# Designing a minibinder for a FAS1 domain-containing protein

The target is a FAS1 domain-containing protein from fabids.

Target sequence: MFMIFLVLLILSFSESKRTPQVTTRANGGVDDHTDLESAIMEMRSNSYHGFAILLQMLDHTWQPTGTSLTFFVPSDSELSQHPILAYRLQTFLLSHAMPMSLQFNDLVHFPNGTLVPSAQPNRMIRIRNRGRGEFFVNNARIVAPNVCLNSSVKCHGIDKVINYA

Starting binder sequence: MKEIIKEMVRIVVERIKEDPDFANDEGTQGFLRQLWEVYGNKDPEDREELIEYLEELAEELDE

Modelled complex:
């Protein structure tokens, strides 16, 4: 309660805004080596084809260009058991991501029971950390750490689709 | 680890600034409670650092 009150009080002093000048990418029209495309290639190289396809289906409406992300990627067999309707795709993918670039060595520094934000604003992930072989994001165990490492978009293979209450 | 925690705090504070009703979200309240219990309540030096960071964020977001 006190921390929530403090955050609200501090933000209530924040009324004026200036739109910062957005630096857009100039000079399009080259093959993009986006961090997301690099992660998608790494997913495919490690047999995470289903999730890679889902990410490609979303790219016209959501583009985390220059955004640091960590995906938790279910196996193809697990995805085949959880059909995803198109209007829920963005929520599904953002619910399988953190808005930060974290290798497995970064993740294992979280104490057991730590609550961290997912990339979906209304969903939080509970870390269960009992060592490298027993590391969970909500219900899902990380079974293939560091599948994506070549860019600011990291990813780790998990054994189940992440559930939220 | 303090840098990662600061980034998480920034993300959550920015979400609250964009939509103040987000502060009432159950997950957000859980995160803020955890932040206080781990960093605000245990060590006065960590509490001071957290408060200073929140003040810096408020100024930065106020621009």
């Amino acid at each position: 309660m006190f921390m929530i009150f403090l955050v609200l009080l501090i933000l209530s002093f924040s009324e004026s805004k200036r739109t910062p000048q957005v630096t857009t990418r100039a000079n399009g029209g080259v093959d993009d080596h986006t961090d997301l495309e690099s992660a998608i290639m790494e997913m495919r190289s490690n047999s995470y084809h289903g999730f890679a396809i889902l990410l490609q289906m979303l790219d016209h409406t959501w583009q985390p260009t220059g955004t640091s992300l960590t995906f938790f990627v279910p196996s193809d067999s697990e995805l085949s058991q959880h059909p995803i309707l198109a209007y829920r795709l963005q929520t599904f993918l953002l619910s399988h991501a953190m808005p930060m670039s974290l290798q497995f060595n970064d993740l294992v520094h979280f104490p057991n029971g730590t609550l961290v934000p997912s990339a979906q604003p209304n969903r939080m992930i509970r870390i269960r950390n009992r060592g490298r072989g027993e590391f969970f994001v909500n219900n899902a165990r990380i079974v293939a750490p560091n599948v994506c490492l070549n860019s600011s978009v990291k990813c780790h293979g998990i054994d189940k689709v992440i559930n939220y209450a | 680890m303090k840098e990662i925690i600061k980034e998480m705090v920034r993300i959550v504070v920015e979400r609250i600034k964009e939509d103040p009703d987000f502060a009432n979200d159950e997950g957000t309240q859980g995160f803020l409670r955890q932040l206080w219990e781990v960093y605000g309540n245990k060590d006065p030096e960590d509490r001071e650092e957290l408060i200073e960071y929140l003040e810096e964020l408020a100024e930065e977001l106020d621009e």

Every structure and every effect on binding described here is a computational prediction, not a measurement.

## Trial 1: I51->F + E55->Y

Problem: Binder residues I51 and E55, in helix 4, have no stable contact with the target. Is I51->F + E55->Y harmful or helpful to the complex?

Solution: Harmful, by prediction, so the starting design remains the incumbent. The variant cannot be placed reliably on the target, and the original contacts do not explain why.

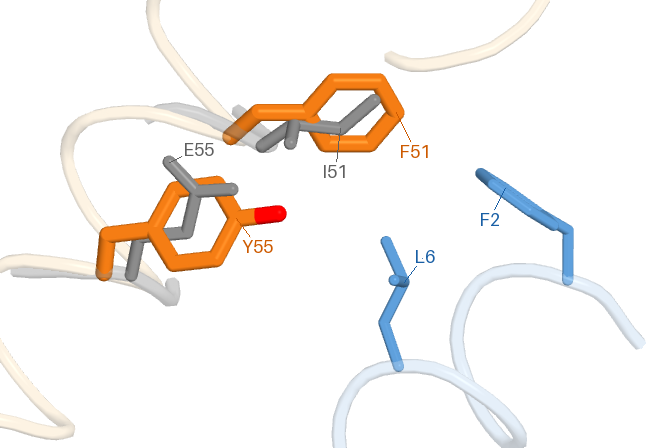
I51->F + E55->Y with target F2 and L6, showing old side chains in gray, new ones in orange and target residues in blue. Each close-up shows one of several predicted models, with close polar atoms joined by dashes; the text goes by what most predictions agree on, which may be fewer bonds.

## Trial 2: E7->R + M8->L

Problem: In binder helix 1, E7 rests on target M100, while M8 meets target M100, F110, V116 and P117. True or false: the E7->R + M8->L variant binds less tightly than the incumbent.

Solution: True; predicted binding is far weaker, and no dependable pose emerges. Reversing a charge while reshaping its hydrophobic neighbor may unsettle this design's packing around target M100, but neither change is isolated.

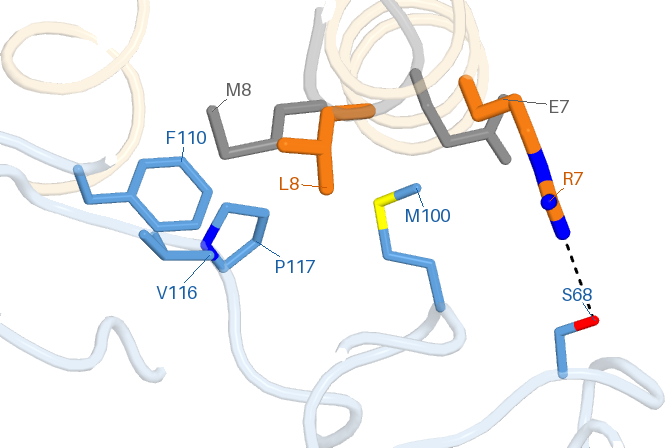
E7->R + M8->L with target M100, F110, V116 and P117.

## Trial 3: R15->K + F31->I

Problem: Binder R15, in helix 1, hydrogen-bonds to the backbone of target S118 and lies against P121. Binder F31, in helix 3, grazes target L115, P117 and M124. May I ask whether R15->K + F31->I is bad news for binding?

Solution: Yes, it is very bad news for predicted binding, and the binder's placement becomes uncertain. Lysine may fail to reproduce arginine's hydrogen bond, or isoleucine may fall short of the surface the ring reaches.

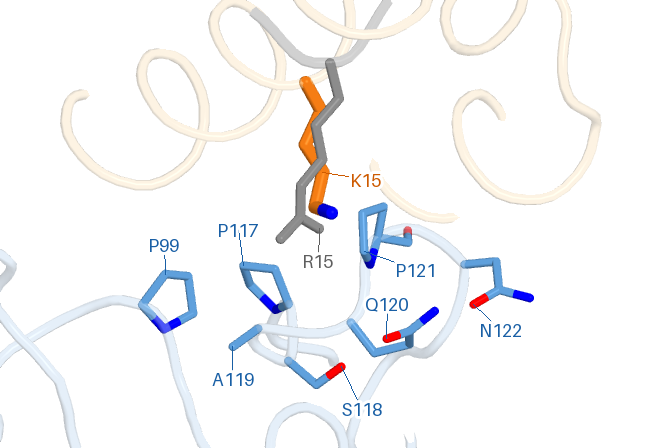
R15->K, overlaid on the incumbent's pose, with target S118 and P121.

## Trial 4: M8->F + D62->T + E63->T

Problem: Binder M8 sits against target M100, F110, V116 and P117. At the binder's C-terminus, D62 and E63 brush target F13 and P20, respectively. What happens to binding if I introduce M8->F + D62->T + E63->T?

Solution: Predicted binding decreases sharply, with no trustworthy pose. A rigid ring may fit the hydrophobic patch less well than flexible methionine, though losing two acidic side chains could also matter.

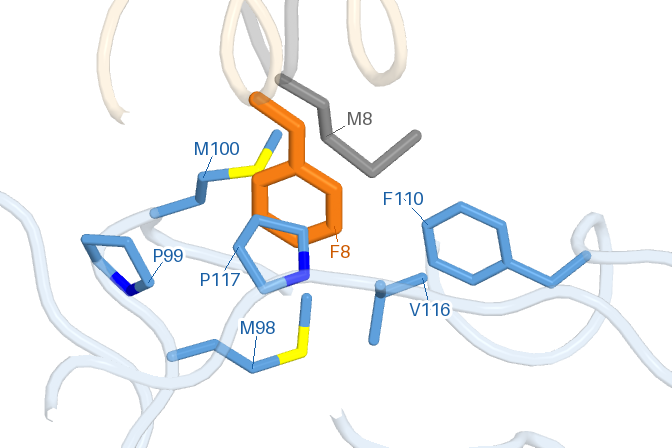
M8->F, overlaid on the incumbent's pose, with target M100, F110, V116 and P117.

## Trial 5: M8->L + I11->V + W36->A

Problem: Binder M8 covers the patch around target F110, and I11, a turn further along, touches target P99 and M100. Binder W36, in helix 3, meets target F2. If M8->L + I11->V + W36->A were the only difference from the incumbent, would binding remain the same?

Solution: No, it is predicted to fall steeply, and the new contacts cannot be read reliably. Trimming I11 and W36 while reshaping M8 may remove too much hydrophobic packing at once.

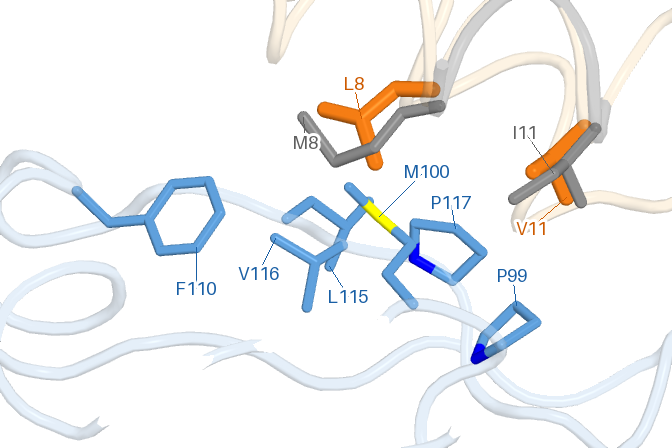
M8->L + I11->V, overlaid on the incumbent's pose, with target P99, M100 and F110.

## Trial 6: M8->V + W36->M + D62->Q

Problem: Binder M8 occupies the target's hydrophobic patch, W36 leans on target F2, and D62 skims target F13. Is M8->V + W36->M + D62->Q harmful or helpful?

Solution: Very harmful, according to the prediction, which finds no convincing arrangement. Short, branched valine probably cannot span the surface that methionine covers, although the other changes may contribute.

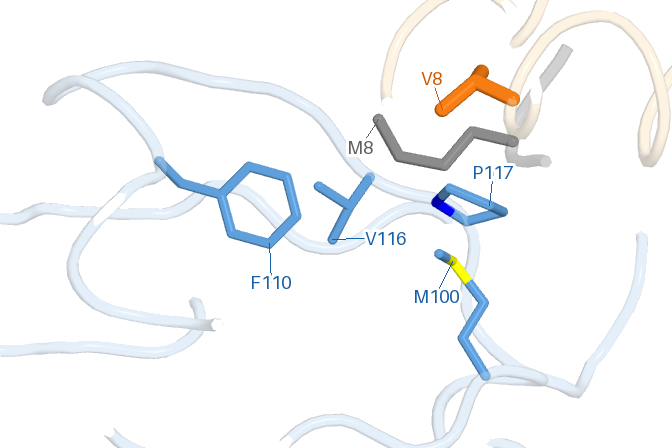
M8->V, overlaid on the incumbent's pose, with target M100, F110, V116 and P117.

## Trial 7: K6->A + F31->Y

Problem: Binder K6, in helix 1, makes no lasting target contact, and F31 only grazes target L115, P117 and M124. True or false: the K6->A + F31->Y variant binds less tightly than the incumbent.

Solution: False; it is predicted to bind far more tightly and becomes the incumbent. The binder shifts, and Y31 settles against target L115 and M124, while A6 stays out of contact. Tyrosine keeps a ring suited to these nonpolar side chains and adds a hydroxyl that can face water. That may explain the gain, but alanine could also help by stabilizing helix 1.

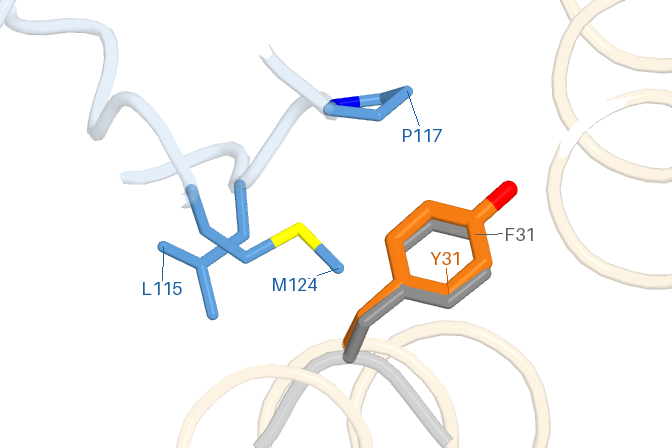
F31->Y with target L115, P117 and M124, the previous binder overlaid on the new pose.

## Trial 8: M8->L + T28->I

Problem: Binder M8 still meets target M100, F110, V116 and P117, and T28, in helix 3, lightly touches target M124. Is M8->L + T28->I bad news for binding?

Solution: Yes, computed binding is much weaker, and the pose is unresolved. Isoleucine may crowd the area by target M124, where binder Y31 now rests, but its effect cannot be separated from leucine's.

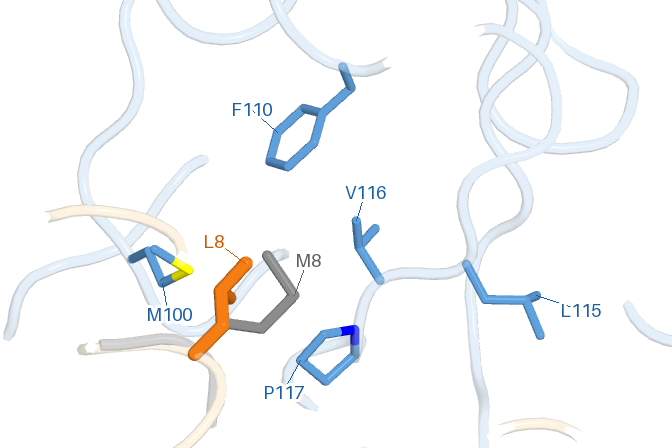
M8->L, overlaid on the incumbent's pose, with target M100, F110, V116 and P117.

## Trial 9: D19->N + F22->L + D62->E

Problem: Binder F22, in helix 2, just reaches target P121 and M124. Neither D19, in a binder loop, nor D62 holds a target contact in the incumbent. What happens to binding if I introduce D19->N + F22->L + D62->E?

Solution: Predicted binding increases, and all three changes enter the new incumbent. L22 nestles against target P121 and N122, while N19 and E62 make no stable contact. Binder I4 loses a contact with target D106, and binder I11 loses one with target M100. The smaller leucine may fit the P121 loop more closely, though indirect help from the other changes is possible.

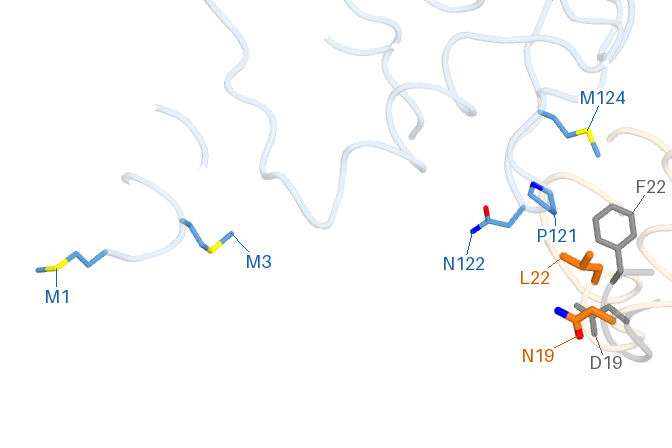
D19->N + F22->L with target P121, N122 and M124.

## Trial 10: M8->L + T28->I + W36->A

Problem: Binder M8 lies on the hydrophobic patch, T28 skims target M124, and W36 now has no consistent target partner. If M8->L + T28->I + W36->A were the only difference from the incumbent, would binding remain the same?

Solution: No, it is expected to drop greatly, and no reliable complex appears. The pair from trial 8 may again be responsible, and removing tryptophan could also disturb the binder's own packing.

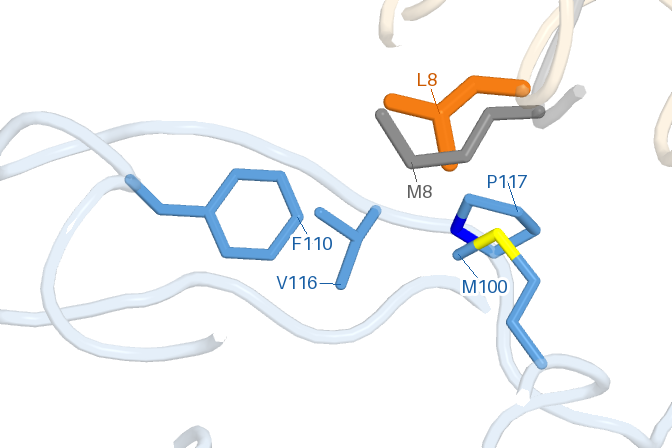
M8->L, overlaid on the incumbent's pose, with target M100, F110, V116 and P117.

## Trial 11: E7->L + R15->V

Problem: Binder E7 touches target M100, while R15 hydrogen-bonds to the target's S118 backbone and rests on P121. Is E7->L + R15->V harmful or helpful?

Solution: Strongly harmful in the prediction, leaving the binder's position in doubt. Valine has neither arginine's reach nor a side-chain hydrogen-bond donor, so losing the link to S118 is a plausible cause. The change at position 7 may add to it.

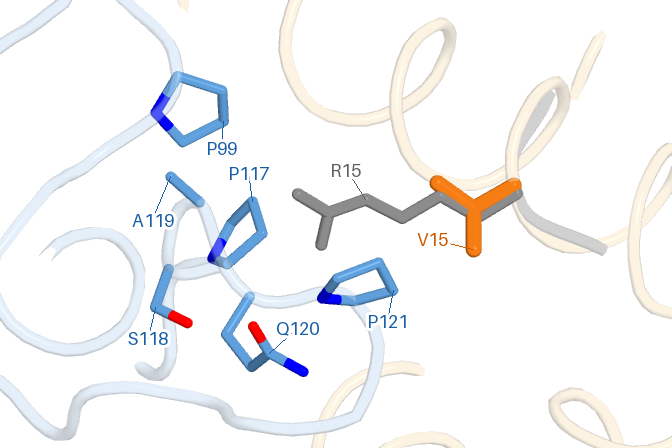
R15->V, overlaid on the incumbent's pose, with target S118 and P121.

## Trial 12: L22->Y + T28->K

Problem: Binder L22 fits against target P121 and N122, and T28 brushes target M124. True or false: the L22->Y + T28->K variant binds less tightly than the incumbent.

Solution: True; modelled binding is far weaker, with no credible pose. Both replacements are larger and may crowd this stretch of the target. That would agree with the gain when leucine replaces phenylalanine at 22, though neither trial isolates the position.

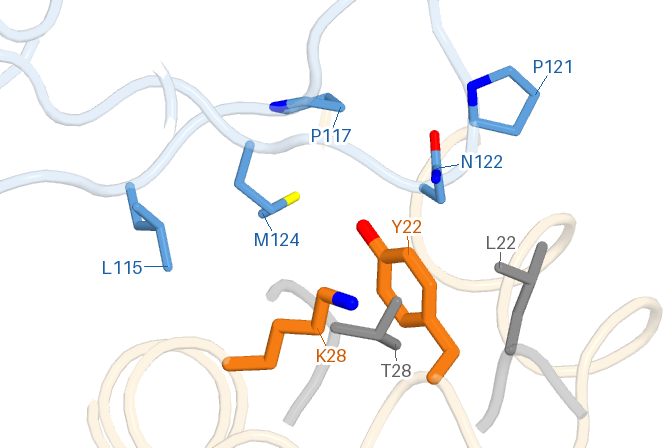
L22->Y + T28->K with target P121, N122 and M124.

## Trial 13: E7->R + M8->L + D25->E

Problem: Binder E7 and M8 share target M100, with M8 also meeting F110, V116 and P117. D25, in a binder loop, grazes target N122. Could you tell me whether E7->R + M8->L + D25->E is bad news for binding?

Solution: No, it is neither good nor bad: predicted binding is about equal, and the incumbent stays. All three residues keep their partners, and binder Y31 gains target P117, but R7 comes near target R18, another positive charge. Leucine can evidently serve at position 8 here. The contrast with trial 2 suggests that the surrounding sequence matters, whether through the changes carried forward or through E25.

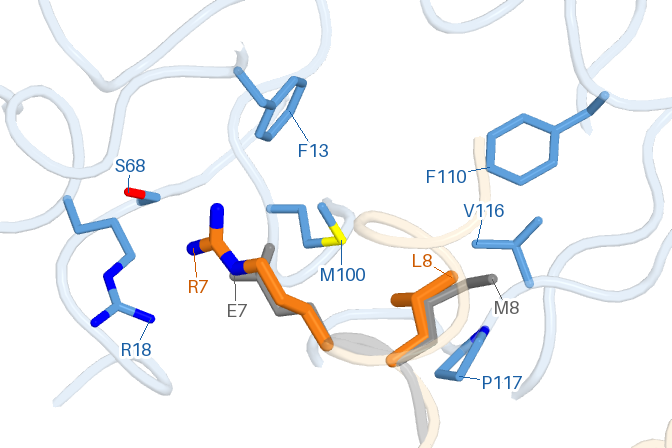
E7->R + M8->L with target R18, M100 and F110, the incumbent overlaid on the new pose.

## Trial 14: E7->Q + M8->N + N41->S

Problem: Binder E7 lies on target M100, M8 spans the hydrophobic patch, and loop residue N41 has no regular target contact. What happens to binding if I introduce E7->Q + M8->N + N41->S?

Solution: Computed binding decreases greatly. Q7 keeps target M100 and S41 stays uninvolved, but N8 holds only M100 and P117, losing F110 and V116. Binder I4 also loses target L102, and binder L22 loses target P121. Short, polar asparagine is probably a poor match for the nonpolar patch.

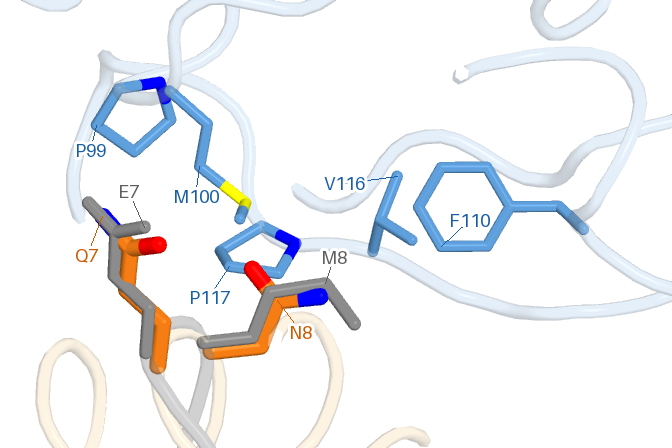
E7->Q + M8->N with target M100, F110, V116 and P117.

## Trial 15: R15->N + Q34->Y

Problem: Binder R15 hydrogen-bonds to the target backbone at S118 and touches P121. Binder Q34, in helix 3, does likewise at target L115 and touches T114. If R15->N + Q34->Y were the only difference from the incumbent, would binding remain the same?

Solution: No, a large decrease is predicted. The binder moves, N15 has no lasting contact, and Y34 merely brushes target H109. Losing both hydrogen bonds probably removes anchors that hold helices 1 and 3 in register with the target.

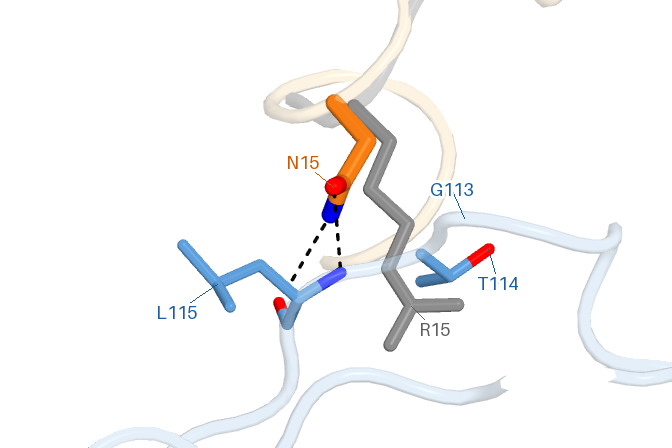
R15->N with target G113, T114 and L115, the incumbent overlaid on the new pose.

## Trial 16: M1->Y + M8->F + D25->S

Problem: The binder's N-terminal M1 rests on target H109 and F110, M8 covers the adjoining hydrophobic patch, and D25 skims target N122. Is M1->Y + M8->F + D25->S harmful or helpful?

Solution: Very harmful to predicted binding. Y1 adds target P111, F8 adds target P99 and L102, and binder Y31 gains target P117, while S25 loses its slight contact. The contacts do not explain the drop. The rings may touch more yet fit less comfortably, consistent with the poor result for F8 in trial 4.

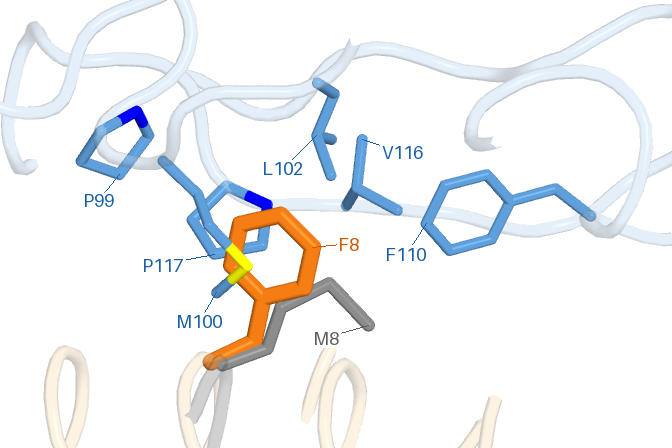
M8->F with target P99, M100, L102, F110, V116 and P117.

## What this target wants from a binder

The best design is the incumbent from trial 9, carrying K6->A + D19->N + F22->L + F31->Y + D62->E. It is predicted to bind far better than the start, with a confidently modelled interface.

Final sequence: MKEIIAEMVRIVVERIKENPDLANDEGTQGYLRQLWEVYGNKDPEDREELIEYLEELAEELEE

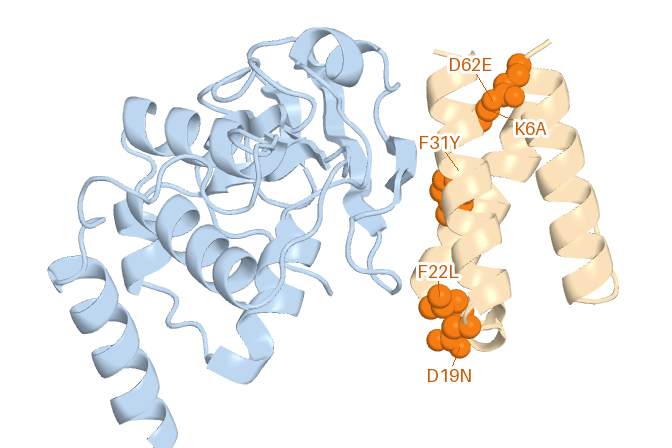
The final complex, with the target in pale blue, the binder in pale orange and side chains that differ from the start as orange spheres.

The predictions favor a flexible, nonpolar side chain at binder position 8, against target M100, F110, V116 and P117. Methionine is the safest choice, and leucine holds level in only one combination. Around it, binder M1, I4, E7 and I11 extend the packing across target P99, M100, L102, H109 and F110.

They also favor long polar side chains that reach the target backbone: binder R15 for target S118, and binder Q34 for target L115. The gains come with leucine at binder position 22, against target P121 and N122, and tyrosine at 31, against target L115 and M124.

Designs fare poorly in prediction when they put a short, polar or aromatic residue at position 8, replace R15, or enlarge T28. Because every trial combines changes, these preferences are inferences about the individual positions.